# Designing a minibinder against a Nostocaceae transposase

The target was a transposase from Nostocaceae, possibly a single domain of it.

Target sequence: MLVLSHLLPDSANLKLENCILDEIKTQINVIVSAITRVVNCPVCNQPTHKIHSRYERLLADLPWADYSITLQLKVRKFFCINKLCKRRIFTERLTNVRDHL

Starting binder, the first template: NTLIEIFKRLISQNPSLSELRIIAHGLWKYFSESVFKLYDETDEEKRKKYEDEIRDYILLFLEVSKKYEEKLKNQ

Predicted complex (target, then binder):
Amino acid sequence: MLVLSHLLPDSANLKLENCILDEIKTQINVIVSAITRVVNCPVCNQPTHKIHSRYERLLADLPWADYSITLQLKVRKFFCINKLCKRRIFTERLTNVRDHL
Amino acid sequence: NTLIEIFKRLISQNPSLSELRIIAHGLWKYFSESVFKLYDETDEEKRKKYEDEIRDYILLFLEVSKKYEEKLKNQ
Repeated sequence: MLVLSHLLPDSANLKLENCILDEIKTQINVIVSAITRVVNCPVCNQPTHKIHSRYERLLADLPWADYSITLQLKVRKFFCINKLCKRRIFTERLTNVRDHL
Repeated sequence: NTLIEIFKRLISQNPSLSELRIIAHGLWKYFSESVFKLYDETDEEKRKKYEDEIRDYILLFLEVSKKYEEKLKNQ
């Protein structure tokens, strides 16, 4: 919904990717993602912005009265760009934006 | 849960459009903190606590969004 995204701060721990209401199933699916553009390889600590792929991961399934609320995280995998590193691809970890200041 | 009760009270006081935006920003901040805690947590009792917090924040955020849309229609 456009109104939901309009209410969100520009600064970010998390971005709202989508919020889908299924009225028939009484189901709310909330999809979020990390906003960091650059991540560090967990092996060599060299920064990268080169995305390999994306997938969704279920973080929580939250039954509540007549509703089913699911929280999903869109997770990014990145290439390690360091030719000297044995790691080729790694998964981002969820981090607090304030930790990068 | 004191934070949830504070947000509920703020929402009940017929907030303006600008106040609703401030409330929404706060809800998103604490929602995000609970998600970060859940992500790395292995203790089942703590995970349930964070899941309950996340559910409450999502529901309040949806309520704020609904109120915001209603006030926009009345402009």

All structures and binding effects described here were predicted by computation, and none was measured.

## 1. Binder positions 25, 68 and 69

Swapping in glutamate for His25, lysine for Tyr68 and phenylalanine for Glu69 gave a weaker predicted binder. On helix 2, position 25 lost its hydrogen bond to the backbone of target Leu7 and its contact with Leu8. On helix 3, Lys68 kept only target Leu7, and Phe69 left Val3. Thinner coverage of the target's N-terminal segment may explain the loss.

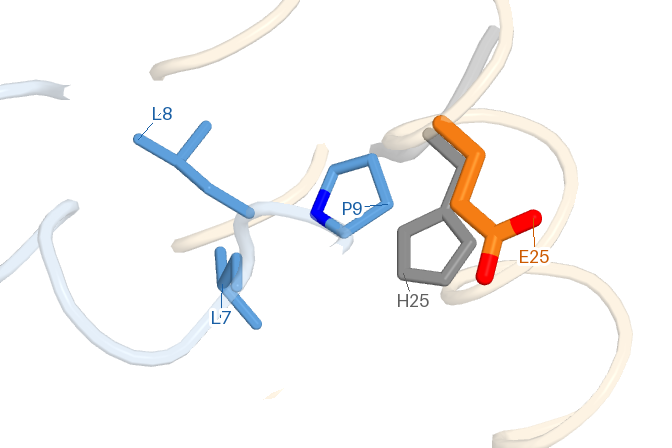
Glutamate in place of His25 near target Leu7, Leu8 and Pro9, with the old side chain gray, the new one orange and target residues blue. Only one of the repeated predictions is pictured each time, with dashes for its possible hydrogen bonds; the text follows the consensus of the predictions, so the two can differ.

## 2. Binder positions 21, 61 and 69

Compared with the template, the mutant with glutamine in place of Arg21, isoleucine in place of Phe61 and leucine in place of Glu69 showed about the same predicted affinity. On helix 3, Ile61 only grazed target Leu4, whereas phenylalanine had covered Leu4 and Leu8. Possibly in compensation, Gln21 on helix 2 settled against target Leu7, and binder Tyr68 hydrogen-bonded to target His6. The template was kept.

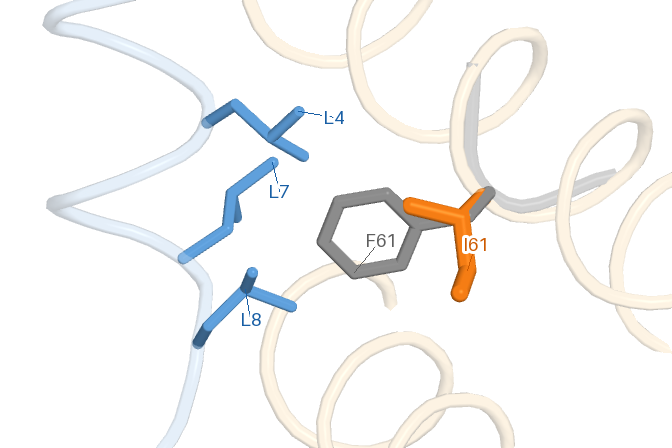
Isoleucine in place of Phe61, with target Leu4, Leu7 and Leu8.

## 3. Binder positions 32 and 62

The mutant with methionine in place of Ser32 and asparagine in place of Leu62 was set against the template, and its predicted binding was far inferior. No reliable complex emerged. Ser32 had rested on target Leu14, and binder Leu62 on target Leu4 and Ile28. Methionine may have crowded the first site, while a polar amide probably suited the second poorly.

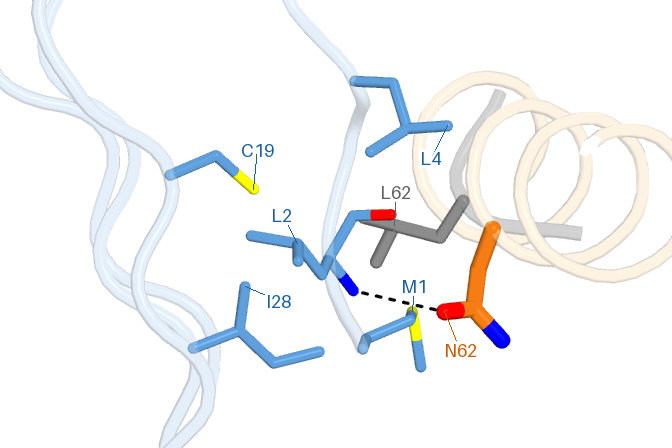
Asparagine in place of binder Leu62, with target Leu4, Cys19 and Ile28.

## 4. Binder positions 47, 55 and 58

The mutant carrying glutamate in place of Arg47, valine in place of Arg55 and proline in place of Ile58 showed greatly reduced predicted binding. Its placement was uncertain. Arg55 had lain against target Leu62 and Trp64, and Ile58 against target Val30 and Ile69. Proline lacks a backbone amide hydrogen and may have distorted helix 3, which carried all three mutations.

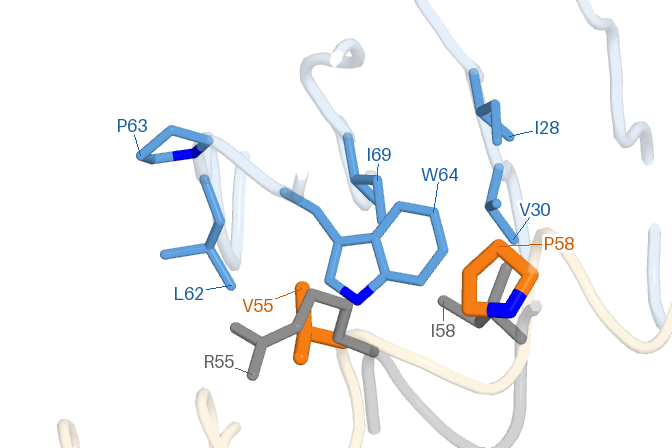
Valine in place of Arg55 and proline in place of Ile58, with target Val30, Leu62, Trp64 and Ile69.

## 5. Binder positions 24 and 65

Putting tyrosine in place of Ala24 and phenylalanine in place of Ser65 weakened predicted binding. The small originals had fitted against target Leu7 and Leu4, respectively. Neither ring found a firm contact, and binder His25 lost its hydrogen bond, suggesting little room for bulk here.

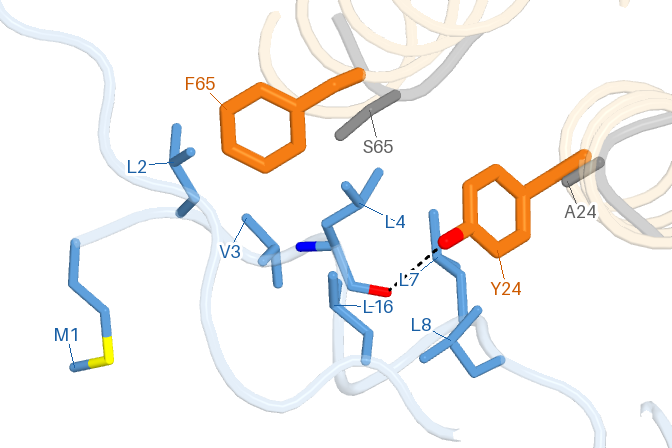
Phenylalanine in place of Ser65 and tyrosine in place of Ala24, with target Leu4, Leu7 and Leu16.

## 6. Binder positions 10, 36 and 40

Relative to the template, the mutant with glutamate in place of Leu10, methionine in place of Phe36 and glutamate in place of Asp40 showed a large gain in predicted affinity. Position 10, on helix 1, stayed out of the interface. On helix 2, Met36 retained only target Leu94 from the ring's broad patch, and position 40 lost its salt bridge to target Arg93.

Binder Tyr39, however, gained a hydrogen bond to the backbone of target Leu94. Flexible methionine may have let that loop settle, but the contacts did not readily explain so large a gain, and no mutation was tested alone. This mutant became the template.

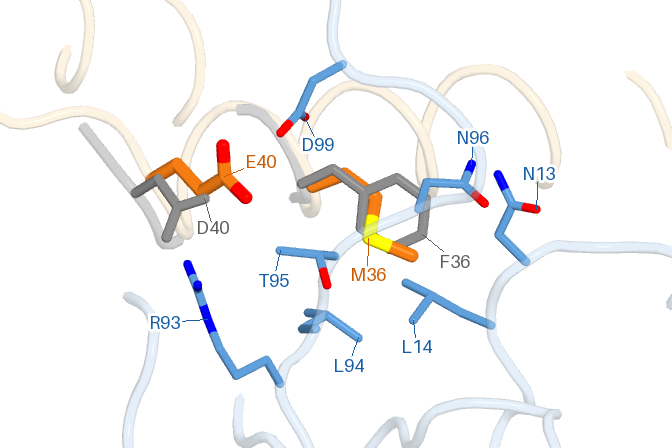
Methionine in place of Phe36 and glutamate in place of Asp40, with target Asn13, Leu14, Arg93 and Leu94.

## 7. Binder positions 32 and 59

With leucine in place of Ser32 and phenylalanine in place of Leu59, predicted binding was far inferior to the new template's. The mutant could not be placed reliably. Both mutations added bulk, on helix 2 beside target Leu14 and on helix 3 beside target Trp64, so crowding at either site was plausible.

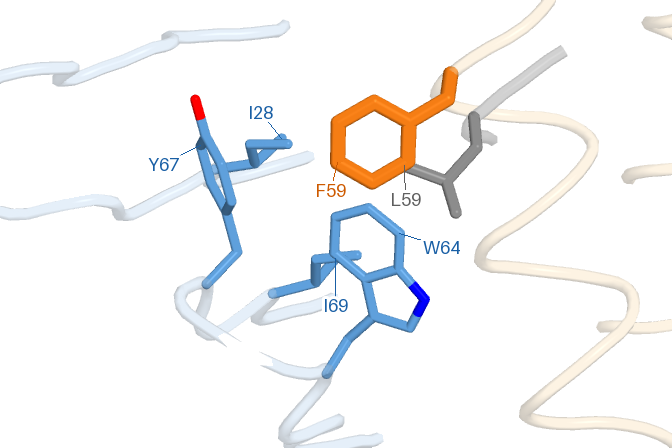
Phenylalanine in place of binder Leu59, with target Ile28, Trp64 and Ile69.

## 8. Binder positions 21 and 31

The mutant bearing proline in place of Arg21 and tyrosine in place of Phe31 showed sharply reduced predicted binding. No dependable pose was found. In this template, Arg21 hydrogen-bonded to the backbone of target His6, which proline could not do. Tyrosine may also have pushed a hydroxyl into the nonpolar site formed by target Val32 and Leu71.

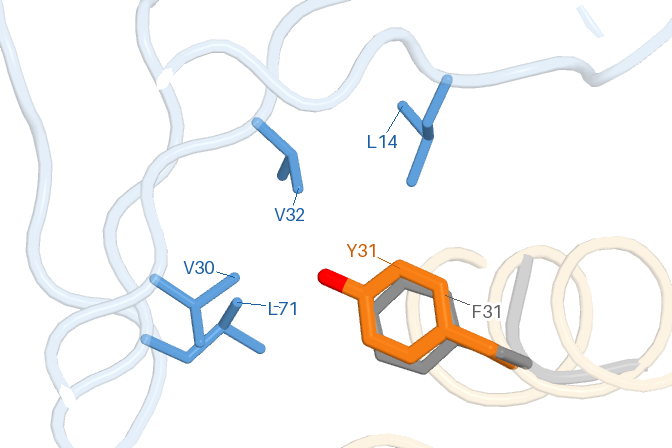
Tyrosine in place of Phe31, with target Leu14, Val30, Val32 and Leu71.

## 9. Binder positions 21, 28 and 64

Swapping in lysine for Arg21, arginine for Trp28 and phenylalanine for Val64 left a much weaker predicted binder. Trp28, on helix 2, had spanned target Leu8, Pro9, Leu14, Leu16 and Val32 and hydrogen-bonded to the Leu14 backbone. Arginine kept only Leu8 and Pro9, probably leaving a hydrophobic hollow underfilled. Lys21 lost the bond to target His6, and Phe64's firmer contact with target Leu7 did not compensate.

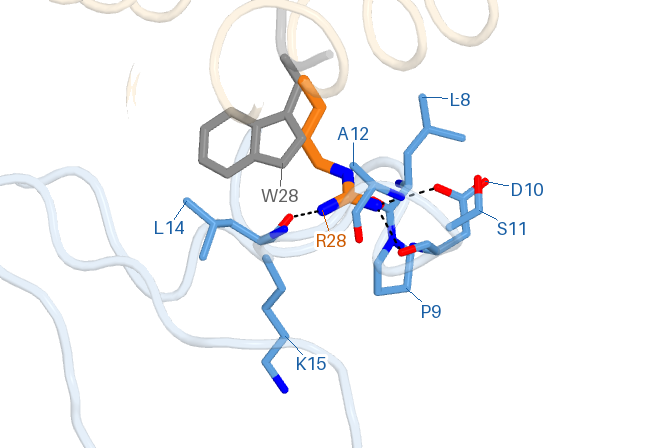
Arginine in place of Trp28, with target Leu8, Pro9 and Leu14.

## 10. Binder positions 21, 28 and 69

Against the template, the mutant with glutamate in place of Arg21, aspartate in place of Trp28 and glutamine in place of Glu69 showed a large loss of predicted affinity. Its binding position was unresolved. The likeliest cause was a short, charged aspartate among the target leucines that tryptophan had covered, though the other mutations may have contributed.

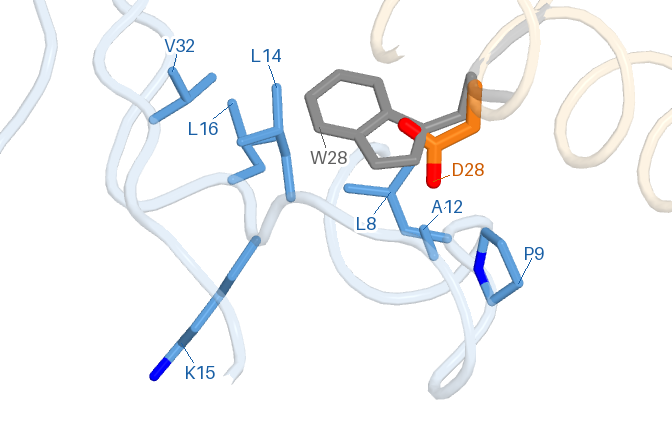
Aspartate in place of Trp28, laid onto the template's pose, with target Leu8, Leu14, Leu16 and Val32.

## 11. Binder positions 31 and 61

When methionine in place of Phe31 and aspartate in place of Phe61 were tested together, predicted binding was inferior. Met31 made no lasting contact where the ring had met target Val32 and Leu71. Asp61 kept target Leu4 but lost Leu8, as isoleucine had without a net penalty. The lost ring at 31 or the new charge at 61 therefore seemed more likely causes.

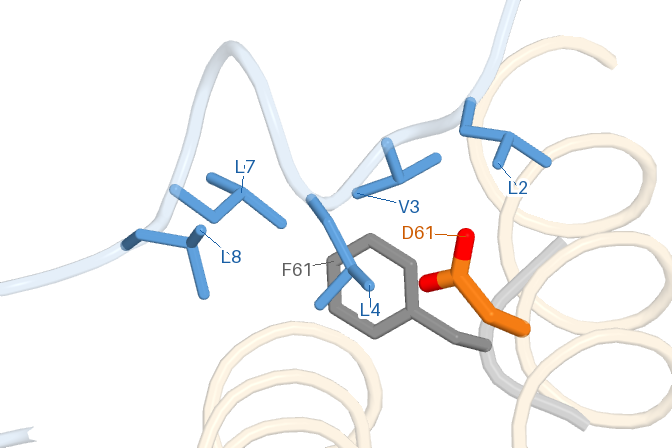
Aspartate in place of Phe61, with target Leu4, Leu7 and Leu8.

## 12. Binder positions 36 and 51

The mutant with isoleucine in place of Met36 and glutamine in place of Glu51 showed reduced predicted binding. Both positions kept their partners, target Leu94 and Leu62, respectively. Binder Tyr39 shifted its hydrogen bond from the backbone of target Leu94 to that of Glu92, perhaps because branched isoleucine seated the loop differently.

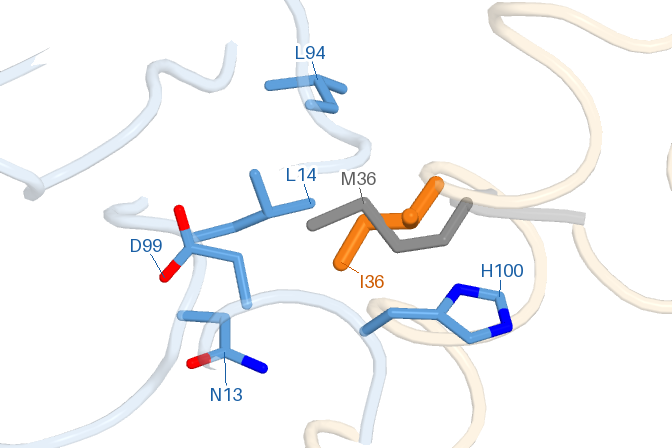
Isoleucine in place of Met36, with target Asn13, Leu14 and Leu94.

## 13. Binder positions 32, 47 and 61

Introducing tyrosine in place of Ser32, histidine in place of Arg47 and leucine in place of Phe61 gave a far weaker predicted binder. Tyr32 added target Asn13 and Val97 to its Leu14 contact, but binder Tyr39 lost its hydrogen bond, suggesting that the ring displaced the neighboring loop. His47 lost a marginal contact with target Leu59, and Leu61 no longer reached target Leu8.

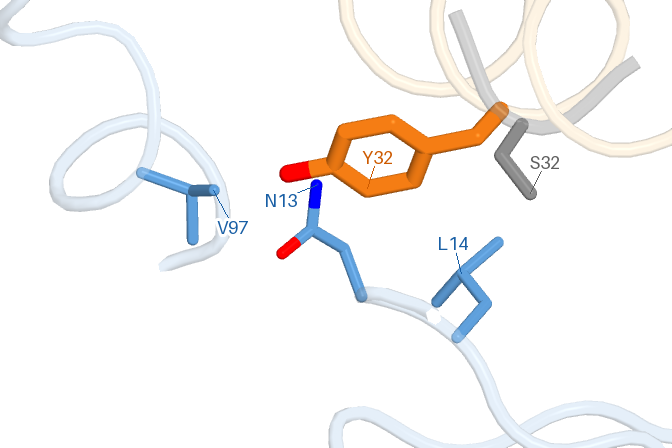
Tyrosine in place of Ser32, with target Asn13, Leu14 and Val97.

## 14. Binder positions 39, 62 and 69

Compared with the template, the mutant with tryptophan in place of Tyr39, phenylalanine in place of Leu62 and glycine in place of Glu69 showed a steep drop in predicted affinity. Trp39 reached more of the target, adding Arg57, Leu59 and Val75, but lacked the bond to the Leu94 backbone. Phe62 added target Met1, while Gly69 left target Val3 and may have loosened helix 3.

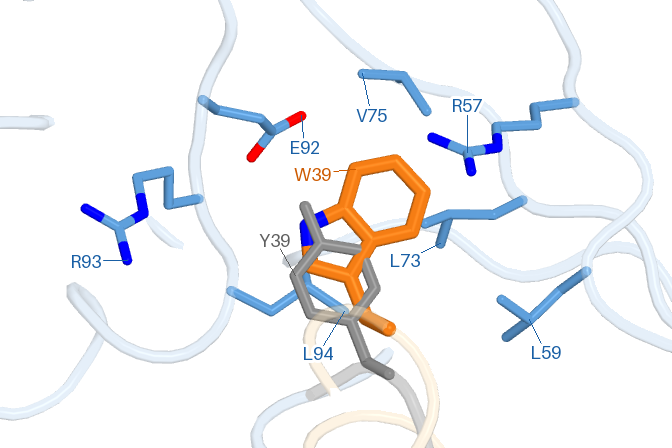
Tryptophan in place of Tyr39, with target Arg57, Leu59, Leu73, Val75 and Leu94.

## 15. Binder positions 51 and 54

The mutant with serine in place of Glu51 and tryptophan in place of Ile54 was far inferior in predicted binding. On helix 3, Ser51 hardly reached target Leu62, while Trp54 added target Ala60 and Ile69. Its bulk may have shifted the whole binder, since Trp28 lost its packing against target Leu14 and Tyr39 lost its hydrogen bond.

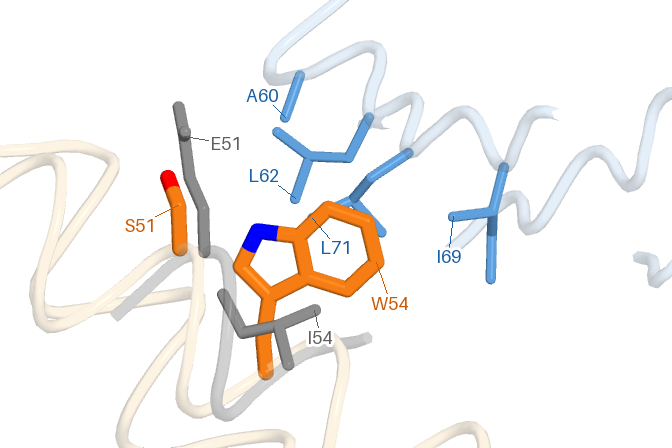
Tryptophan in place of Ile54 and serine in place of Glu51, with target Ala60, Leu62, Ile69 and Leu71.

## 16. Binder positions 28, 39 and 58

The mutant carrying glutamate in place of Trp28, phenylalanine in place of Tyr39 and tryptophan in place of Ile58 showed greatly reduced predicted binding. No convincing complex formed. Any of the three could have been responsible: a charge in the hydrophobic hollow, a missing hydroxyl near target Leu94, or a bulky ring against target Val30.

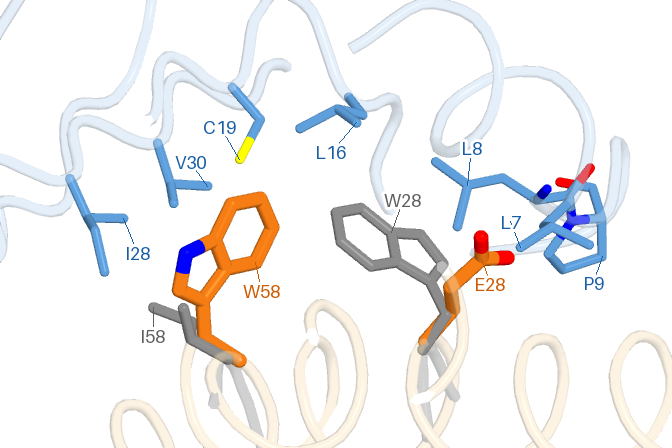
Glutamate in place of Trp28 and tryptophan in place of Ile58, laid onto the template's pose, with target Leu8, Leu16, Ile28 and Val30.

## 17. Binder positions 25 and 40

Swapping in valine for His25 and threonine for Glu40 left a stronger predicted binder. Val25 kept target Pro9 but gave up the bond to the Leu7 backbone, and Thr40 made no steady contact. Binder Trp28 moved its hydrogen bond from the backbone of target Leu14 to that of Pro9, and Ala24 met target Leu4. A compact nonpolar residue at 25 may have allowed this reseating, although neither mutation was isolated. This mutant became the template.

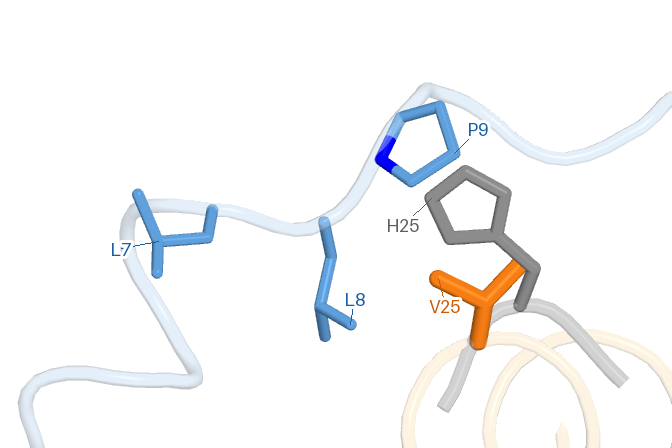
Valine in place of His25, with target Leu7, Leu8 and Pro9.

## 18. Binder positions 35 and 59

Relative to this template, the mutant with phenylalanine in place of both Val35 and Leu59 showed a large loss of predicted affinity. Phe35 added target Val32, Leu59 and Leu73, and Phe59 added target Ile28 and Ile69. Yet binder Ile54 lost its contact with target Leu62, and Arg55 lost its bond to that residue's backbone. The rings may have overfilled the interface.

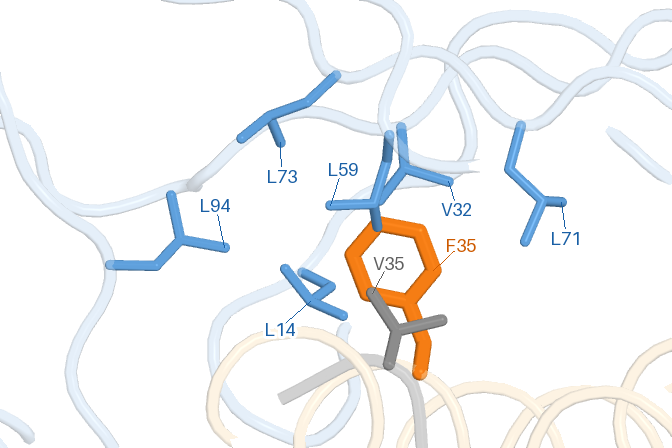
Phenylalanine in place of Val35, with target Leu14, Val32, Leu59, Leu71 and Leu73.

## 19. Binder positions 36 and 39

Set against the template, the mutant with leucine in place of Met36 and phenylalanine in place of Tyr39 was far inferior in predicted binding. Both residues touched more of the target, Leu36 adding Asn96 and Phe39 adding Arg57, Leu59 and Leu73. Without a hydroxyl, though, Phe39 made no bond to the target's Leu94 backbone, the most evident reason for the loss.

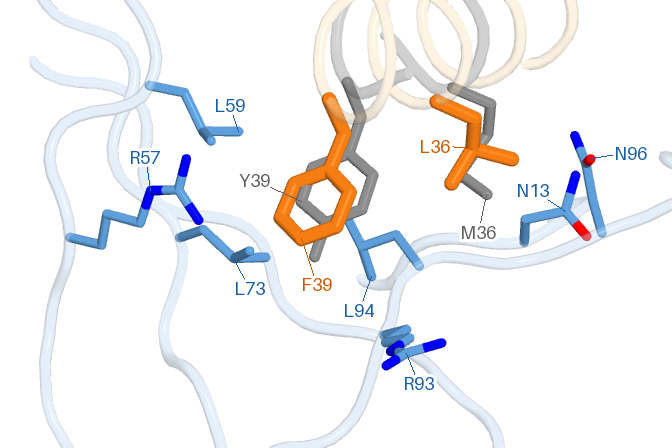
Phenylalanine in place of Tyr39 and leucine in place of Met36, with target Arg57, Leu73, Arg93 and Leu94.

## What the target favored

The best design was mutant 17, which carried Glu10, Val25, Met36 and Thr40. It had a confidently modelled interface and far better predicted binding than the starting binder.

Final sequence: NTLIEIFKREISQNPSLSELRIIAVGLWKYFSESVMKLYTETDEEKRKKYEDEIRDYILLFLEVSKKYEEKLKNQ

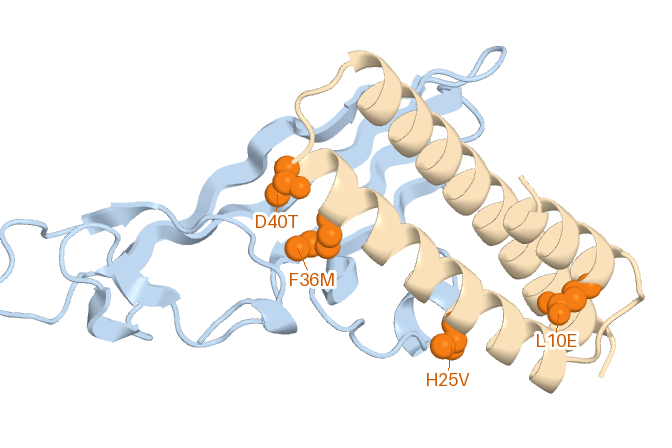
The final complex, with the target pale blue, the binder pale orange and side chains that differ from the start as orange spheres.

Because mutations always came in groups, the preferences at single positions were inferred. On binder helix 2, the predictions favored tryptophan at 28, filling the hollow of target Leu8, Leu14, Leu16 and Val32, and phenylalanine at 31, against target Val30, Val32 and Leu71. They also favored flexible methionine at 36 and tyrosine at 39, hydrogen-bonded to the backbone of target Leu94. Compact side chains suited 24, 25, 32 and 35, and a salt bridge from 40 was dispensable.

On helix 3, they favored medium aliphatic residues at 54, 58, 59 and 62, facing target Ile28, Val30, Leu62, Trp64, Ile69 and Leu71, with Arg55 bonding to the backbone of target Leu62 and Pro63. A nonpolar residue at 61, small Ser65 and aromatic Tyr68 covered the target's N-terminal segment.

The predictions disfavored charge at binder positions 28 and 61, proline in the binding helices, loss of the Tyr39 hydroxyl, and added bulk at snug sites. Larger side chains often touched more of the target while predicted binding fell.